# Nanobody mutations against an archaeal nucleotidyltransferase domain protein

The site on this archaeal nucleotidyltransferase domain-containing protein posed a problem of mixed chemistry. An exposed phenylalanine lay among acidic, basic and polar side chains on a helix, with a largely hydrophobic strand nearby. A nanobody (VHH) had to cover the nonpolar surface without leaving buried polar groups unpaired. None of these nanobodies was made or assayed, and all structures and outcomes are computed predictions.

Target sequence: MFRGLWDEAVSAFSFRLRQELGNLLLCVVASPREDAQVKGANVLVVLAEDRFELRARVLEVARSVGREVKSITITPFITTAEDEYVIRVFQESWKRGTDA

Starting nanobody: DVQLVESGGGLVQAGGSLRLSCAASGFTFSDYAMYWGRQAPGKGREWVSGITGRGSVKAYASSVKGRFTISRDNAKNTLYLQMNNLKPEDTALYYCVKGGSYSGGIYRYDYGTDYWGQGTQVTVSS

Computed backbone of the complex, before any changes:
């Protein structure tokens, strides 16, 4: 459950990514807390295609949201659906916040 | 149990307006981002508009930006979609959607925890 500035930042990030990328965005998985990182990231972004332009757009949105929701840093790990092992690592690592 | 009940759909002529409502229960409404999705006949589901839990950020698909306005009343546990200047291509079943908890996903390809309502039909005649 998100309650603070982190919740708003993650939701804002997710919605703006959907606005820019449409169906090319498959999902966003967020850490329960800004500082709970996996592989140096606090959000996972899964794209339909592995293209540099899409990766650049994701990073730009993360920076923009970070400026708007002051004191919050979004650090994305960007991948595609084929990367099933990495996706599972992120999901399992962050499930603890749901179980707690 | 989570329940999302959409209403306000109907038949309207092009250029007209409708206001959709979604009554939410079974969870702490203000803790969750919410969004509207839609599915036109013979097409896949499409994200329409989203709003953060506190309502500080609203976002829109390019096809509806400037015509639709998402809002929420956290005291009434209700999500809204004001739809103006409706077009025949807006014809669809409109769904209220609860975003997931720590997963954060708005649209998830097999990886989401989003909960979808039953939908309300919007039909726009030319």
């Amino acid at each position: 459950m998100f309650r603070g500035l982190w919740d708003e930042a993650v939701s804002a990030f997710s919605f703006r990514l959907r606005q820019e990328l449409g169906n090319l965005l498959l999902c966003v998985v967020a850490s329960p807390r800004e500082d709970a990182q996996v592989k140096g990231a606090n959000v996972l972004v899964v794209l339909a295609e592995d293209r540099f332009e899409l990766r650049a757009r994701v990073l730009e949105v993360a920076r923009s949201v970070g400026r708007e929701v002051k004191s919050i840093t979004i650090t994305p790990f960007i991948t595609t659906a084929e990367d099933e092992y990495v996706i599972r690592v992120f999901q399992e690592s962050w499930k603890r916040g749901t179980d707690a | 149990d989570v329940q999302l009940v959409e209403s306000g759909g109907g038949l309207v002529q092009a250029g007209g307006s409708l206001r959709l409502s979604c009554a939410a229960s079974g969870f702490t409404f203000s803790d969750y981002a919410m969004y509207w999705g839609r599915q036109a006949p013979g097409k896949g589901r499409e994200w329409v508009s989203g709003i953060t839990g506190r309502g500080s950020v609203k976002a829109y698909a390019s096809s509806v930006k400037g015509r639709f306005t998402i809002s929420r009343d956290n005291a009434k546990n209700t999500l809204y979609l004001q739809m103006n200047n409706l077009k025949p291509e807006d014809t669809a079943l409109y769904y209220c959607v609860k975003g997931g908890s720590y997963s954060g996903g708005i649209y998830r390809y097999d990886y989401g925890t989003d909960y979808w309502g039953q939908g309300t039909q919007v039909t726009v005649s030319s």

Numbering runs sequentially along each chain and follows no antibody scheme. Every mutation was in the nanobody, and each round was compared with the current lead, initially the starting design.

## Round 1: A59Y and G104S

Together, A59Y in CDR2 and G104S in CDR3 were far inferior by the score. The alanine had rested against target F15 and Q19, and the glycine had grazed target A30. The variant had no reliable modelled pose. Tyrosine may have been too large for the alanine's space, but the two effects could not be separated.

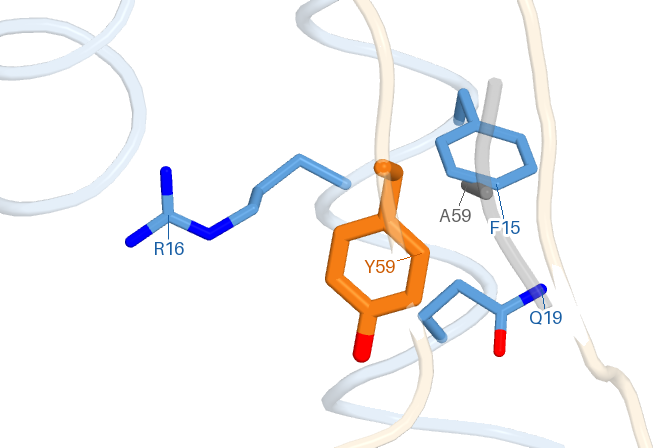
A59Y near target F15, R16 and Q19, with the old side chain gray, the new one orange and target residues blue. Throughout, dashed lines are the polar contacts of just the one model drawn; a bond that most other predictions lack is treated as absent in the text.

## Round 2: A33H and Y102I

A33H in CDR1 with Y102I in CDR3 was computed to be unfavorable. Histidine kept the alanine's contact with target F15 and added a hydrogen bond to S11. Isoleucine lost the tyrosine's packing against target P32 and only brushed M1.

The nanobody shifted, gaining CDR3 contacts with target A30, W94 and K95. Meanwhile its T52 and R54 lost their hydrogen bonds to target E8, and T52 left target A12. The gains apparently did not repay these losses.

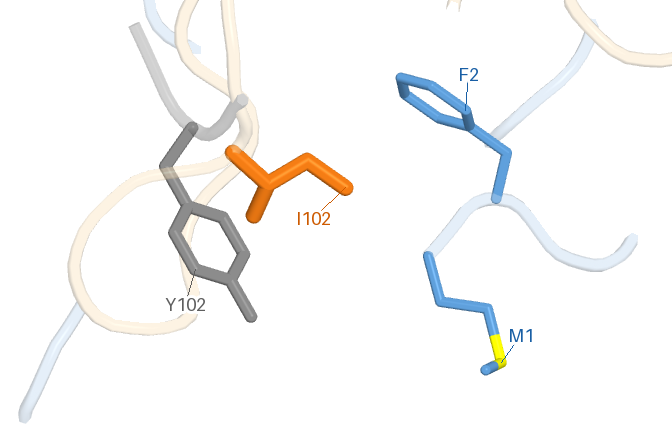
Y102I near target M1 and F2, with the old binder laid onto the new pose.

## Round 3: G50V

By the score, G50V in CDR2 was far inferior. The glycine had lain just within reach of target F15, and with valine no dependable pose emerged. A branched side chain probably crowded the space needed by the ring.

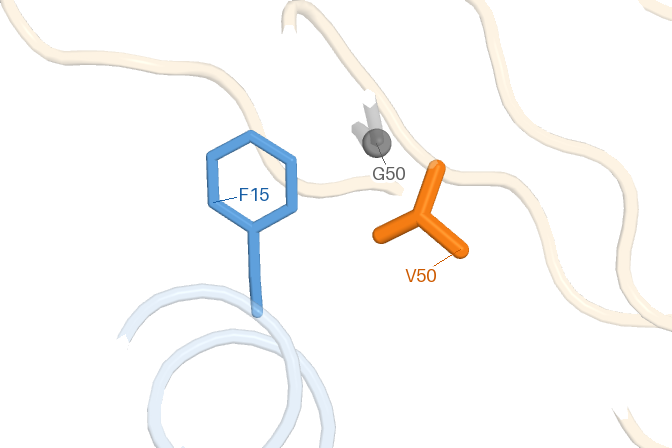
G50V beside target F15.

## Round 4: S56G

S56G in CDR2 was computed to be unfavorable. Serine had hydrogen-bonded to target E8, which glycine bound through its backbone. The pose moved: nanobody A59 lost target Q19, and nanobody Y109 traded target L26 for S14. Glycine's flexibility or lack of packing surface may have unsettled the loop.

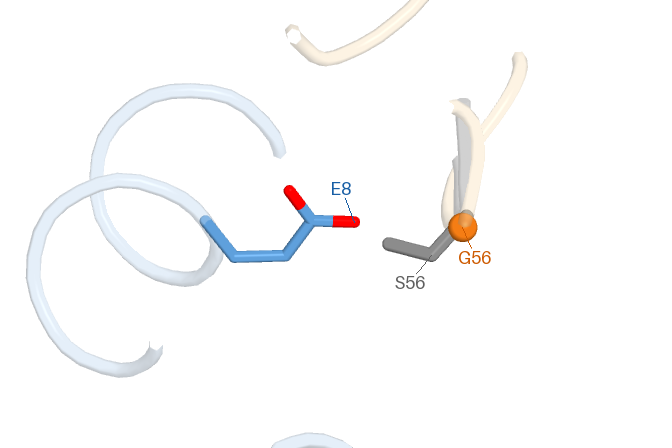
S56G beside target E8.

## Round 5: T52I and Y111E

The combination of T52I in CDR2 and Y111E in CDR3 was inferior by the score. Isoleucine still packed against target S11 and A12 and reached F15, but it gave up the threonine's hydrogen bond and packing with E8. In the shifted pose, nanobody R54 also lost its backbone bond to that glutamate. Position 111 had no steady contact either way, so the missing hydroxyl was the likelier cause, though this round did not isolate it.

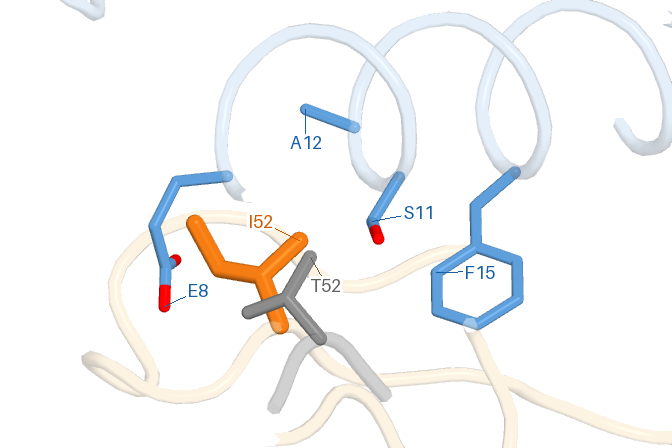
T52I among target E8, S11, A12 and F15.

## Round 6: I51M

I51M in CDR2 was computed to be about neutral, and the current lead stayed. Both side chains only skimmed target F15, which may explain the tolerance. Nanobody Y109 lost its contact with target L26 at no evident cost.

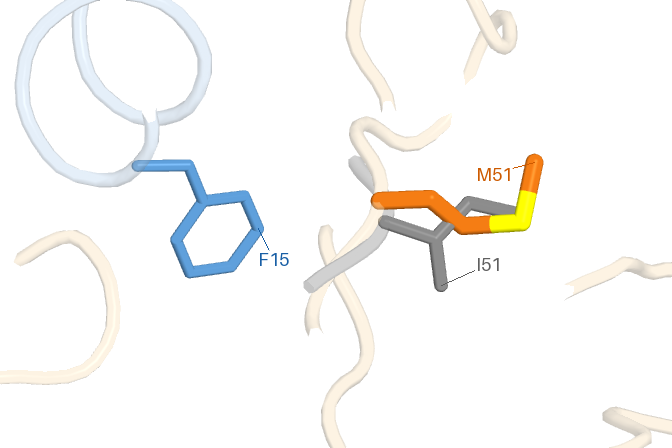
I51M near target F15.

## Round 7: Y35R and G50N

Y35R in CDR1 combined with G50N in CDR2 was computed to be highly unfavorable. The tyrosine had packed against target F15, with the glycine at the ring's edge, and the variant could not be placed with confidence. Polar bulk probably suited this hydrophobic spot poorly. That fitted the G50V result, although either mutation could have been responsible.

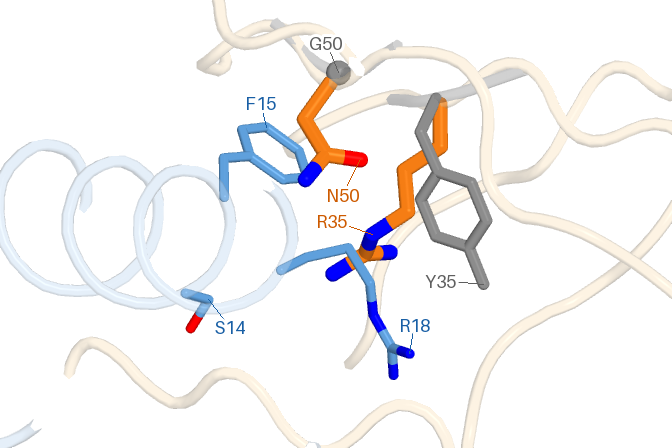
G50N and Y35R near target S14, F15 and R18, with the variant laid onto the earlier design's pose.

## Round 8: R54G

The score placed R54G, in CDR2, as far inferior to the current lead. Arginine had lain against target G4 and E8 while its backbone hydrogen-bonded to E8. No trustworthy pose remained with glycine. Losing the long side chain plausibly removed packing and loosened the backbone that held the glutamate.

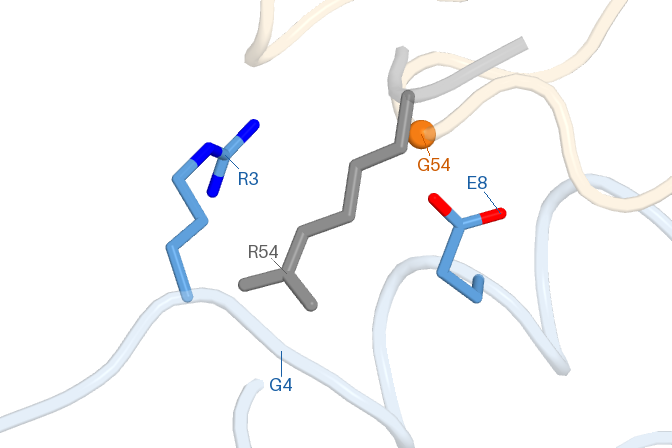
R54G near target R3, G4 and E8.

## Round 9: G105R

G105R in CDR3 left the score essentially unchanged and was not retained. Glycine had marginally touched target V28, and arginine made no lasting contact, presumably because it pointed into solvent.

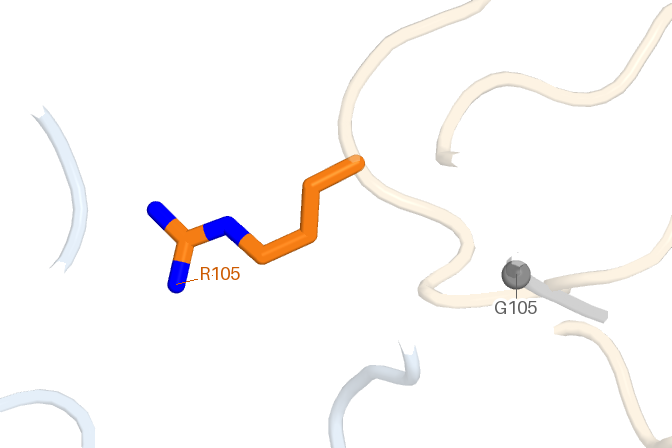
G105R, with the old binder laid onto the new pose and no target residue close enough to be drawn.

## Round 10: S56A

S56A in CDR2 was neither superior nor inferior by the score, so serine stayed. Alanine replaced the serine's hydrogen bond to target E8 with a backbone bond and packed against the glutamate, while nanobody Y109 lost target L26. Set beside S56G, this suggested that having a small side chain mattered more here than having a hydroxyl.

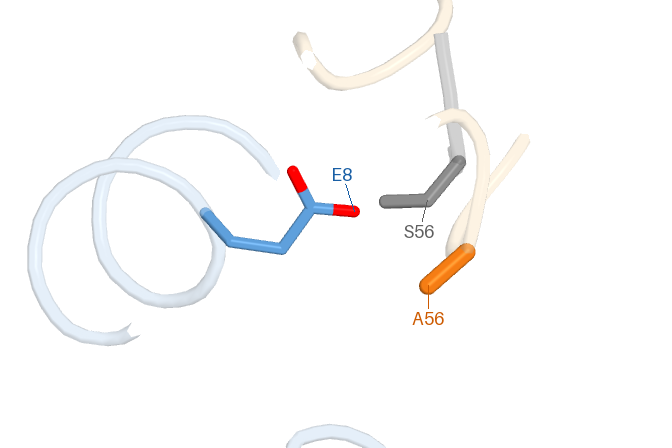
S56A beside target E8.

## Round 11: V57T

V57T in CDR2 was computed to be favorable, and the variant became the current lead. Threonine packed against target A12 and R16 just as valine had, so the contacts offered no clear explanation. A similarly shaped but more polar side chain may have been a better neighbor for the arginine.

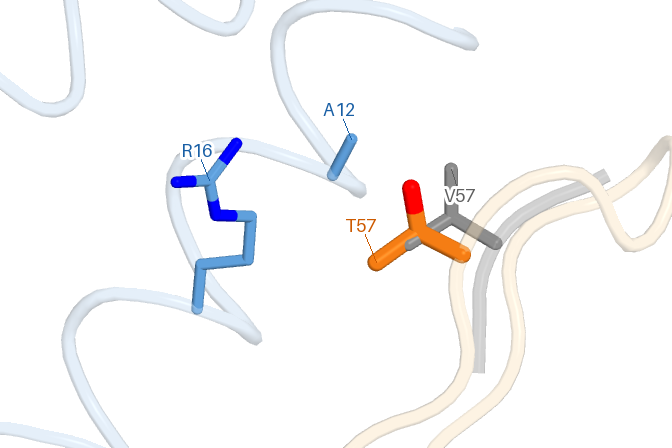
V57T beside target A12 and R16.

## Round 12: G99N and G104F

Added to V57T, the CDR3 pair G99N and G104F was superior by the score, and both were carried forward. Position 99 went from no steady contact to a faint one with target F15. At 104, where glycine had only grazed target V28, phenylalanine packed against V10, S11 and S14 and formed a main-chain hydrogen bond with V28.

The pose shifted, and nanobody Y102 gained another main-chain bond, to target A30. CDR3 thus appeared to pair with the strand while laying a ring against the helix. The contacts pointed toward F104, but neither mutation was tried alone.

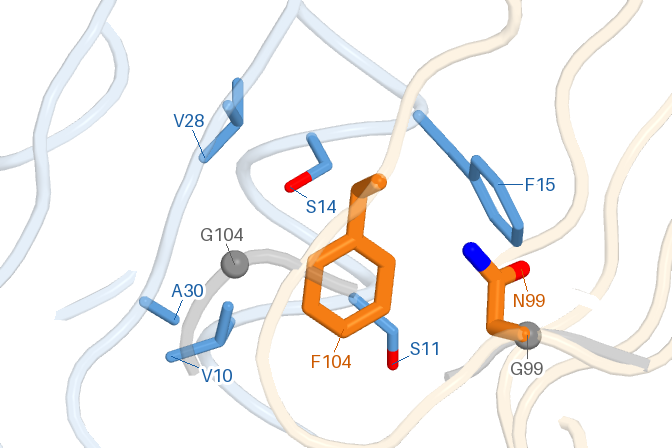
G104F and G99N near target V10, S11, S14, F15, V28 and A30, with the old binder laid onto the new pose.

## Round 13: T57E

T57E in CDR2 was computed to be strongly unfavorable. In the current lead, threonine packed against target A12 and R16 and also hydrogen-bonded to R16. Glutamate formed a salt bridge with that arginine and packed against A12 and F15. However, the pose moved, separating nanobody A33 from target F15 and nanobody T52 from its packing with target E8. Accommodating the longer, charged side chain seemed to cost more than the salt bridge supplied.

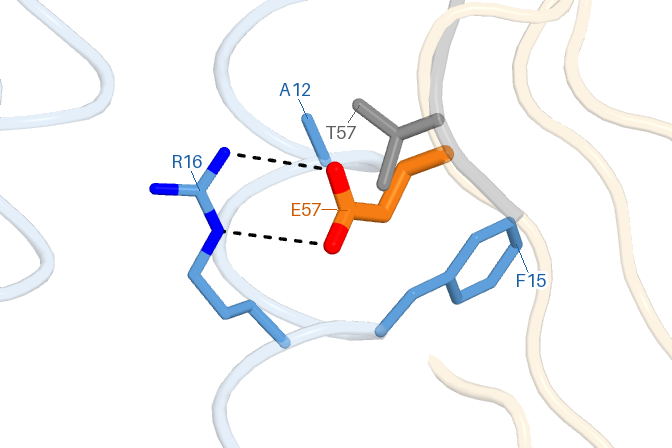
T57E near target A12, F15 and R16.

## Round 14: G53R

G53R in CDR2 proved far inferior by the score. The glycine's backbone had hydrogen-bonded to target E8, and the arginine variant yielded no credible pose. Despite its complementary charge, arginine probably either did not fit or distorted the turn.

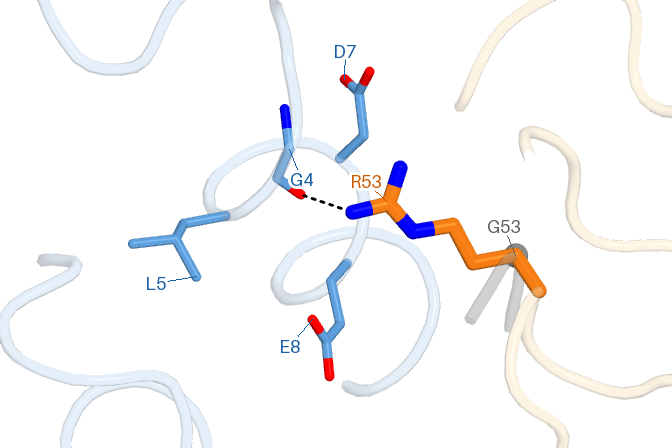
G53R near target G4, L5, D7 and E8.

## Round 15: S103N

With S103N in CDR3, the design was superior by the score and became the current lead. Serine had lightly touched target V28 and V29, and asparagine extended that light contact to C27 and Q91. Elsewhere, nanobody S56 gained packing against target E8. These small changes only partly explained the result.

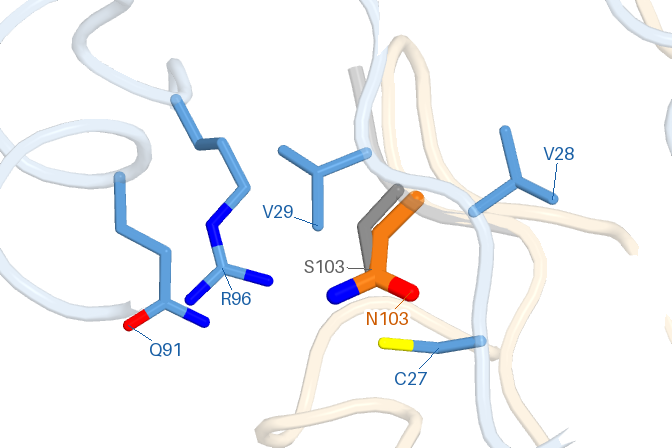
S103N near target C27, V28, V29, Q91 and R96.

## Round 16: T52V

T52V in CDR2 was computed to be very unfavorable. Valine preserved the packing against target E8, S11 and A12 but could not hydrogen-bond to E8. As the pose shifted, nanobody S56 lost its backbone bond and packing with E8, and nanobody S101 lost a hydrogen bond to target D99. Because valine closely matches threonine in shape, the hydroxyl was the probable difference, consistent with T52I.

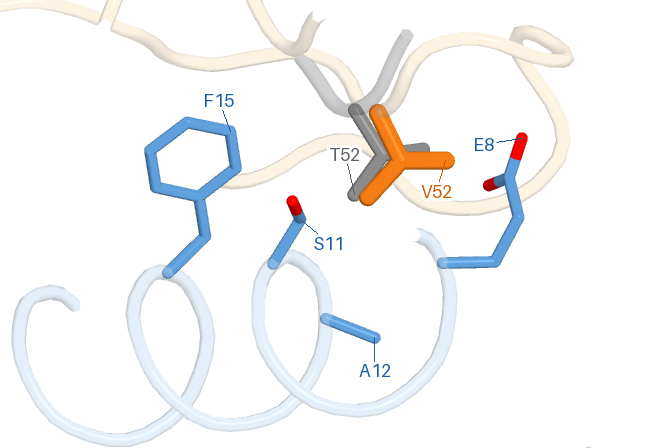
T52V among target E8, S11, A12 and F15.

## The resulting design

The best design came from round 15 and carried V57T, G99N, S103N and G104F. It was far superior to the start by the score, and its interface was predicted with confidence.

Final nanobody: DVQLVESGGGLVQAGGSLRLSCAASGFTFSDYAMYWGRQAPGKGREWVSGITGRGSTKAYASSVKGRFTISRDNAKNTLYLQMNNLKPEDTALYYCVKNGSYNFGIYRYDYGTDYWGQGTQVTVSS

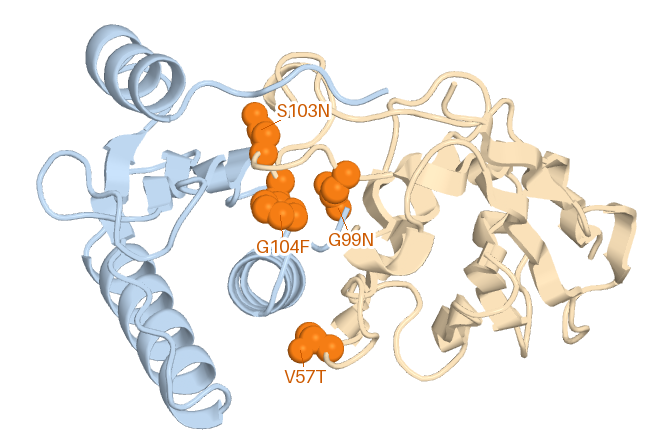
The whole final complex, with the target pale blue, the binder pale orange and side chains that differ from the start as orange spheres.

## What the target wanted from a binder

The predictions favored a CDR2 loop that surrounded target E8 with hydrogen bonds. In the nanobody this meant a hydroxyl at T52, glycine at 53, the arginine side chain at 54 and a small residue, serine or alanine, at 56. Compact, polar threonine did best at 57, against target A12.

Target F15 was covered by nanobody A33, W47 and A59, and the predictions favored leaving it room with glycine at 50. Variants that enlarged 33 or 59 also fared worse, though each carried a second mutation.

In CDR3, the favored arrangement had aromatic Y102 and F104 making main-chain bonds to target A30 and V28, with asparagine between them. Y102 packed against target P32 and R96, and F104 against V10, S11 and S14. The peripheral substitutions at 51 and 105 made little difference.

The changes to avoid, according to the predictions, were added bulk at 50 or 53, nonpolar replacements at 52, glycine at 54 or 56, and glutamate at 57. A new hydrogen bond or salt bridge did not help when it came with a shift that cost existing contacts at target E8 and F15 or their helix.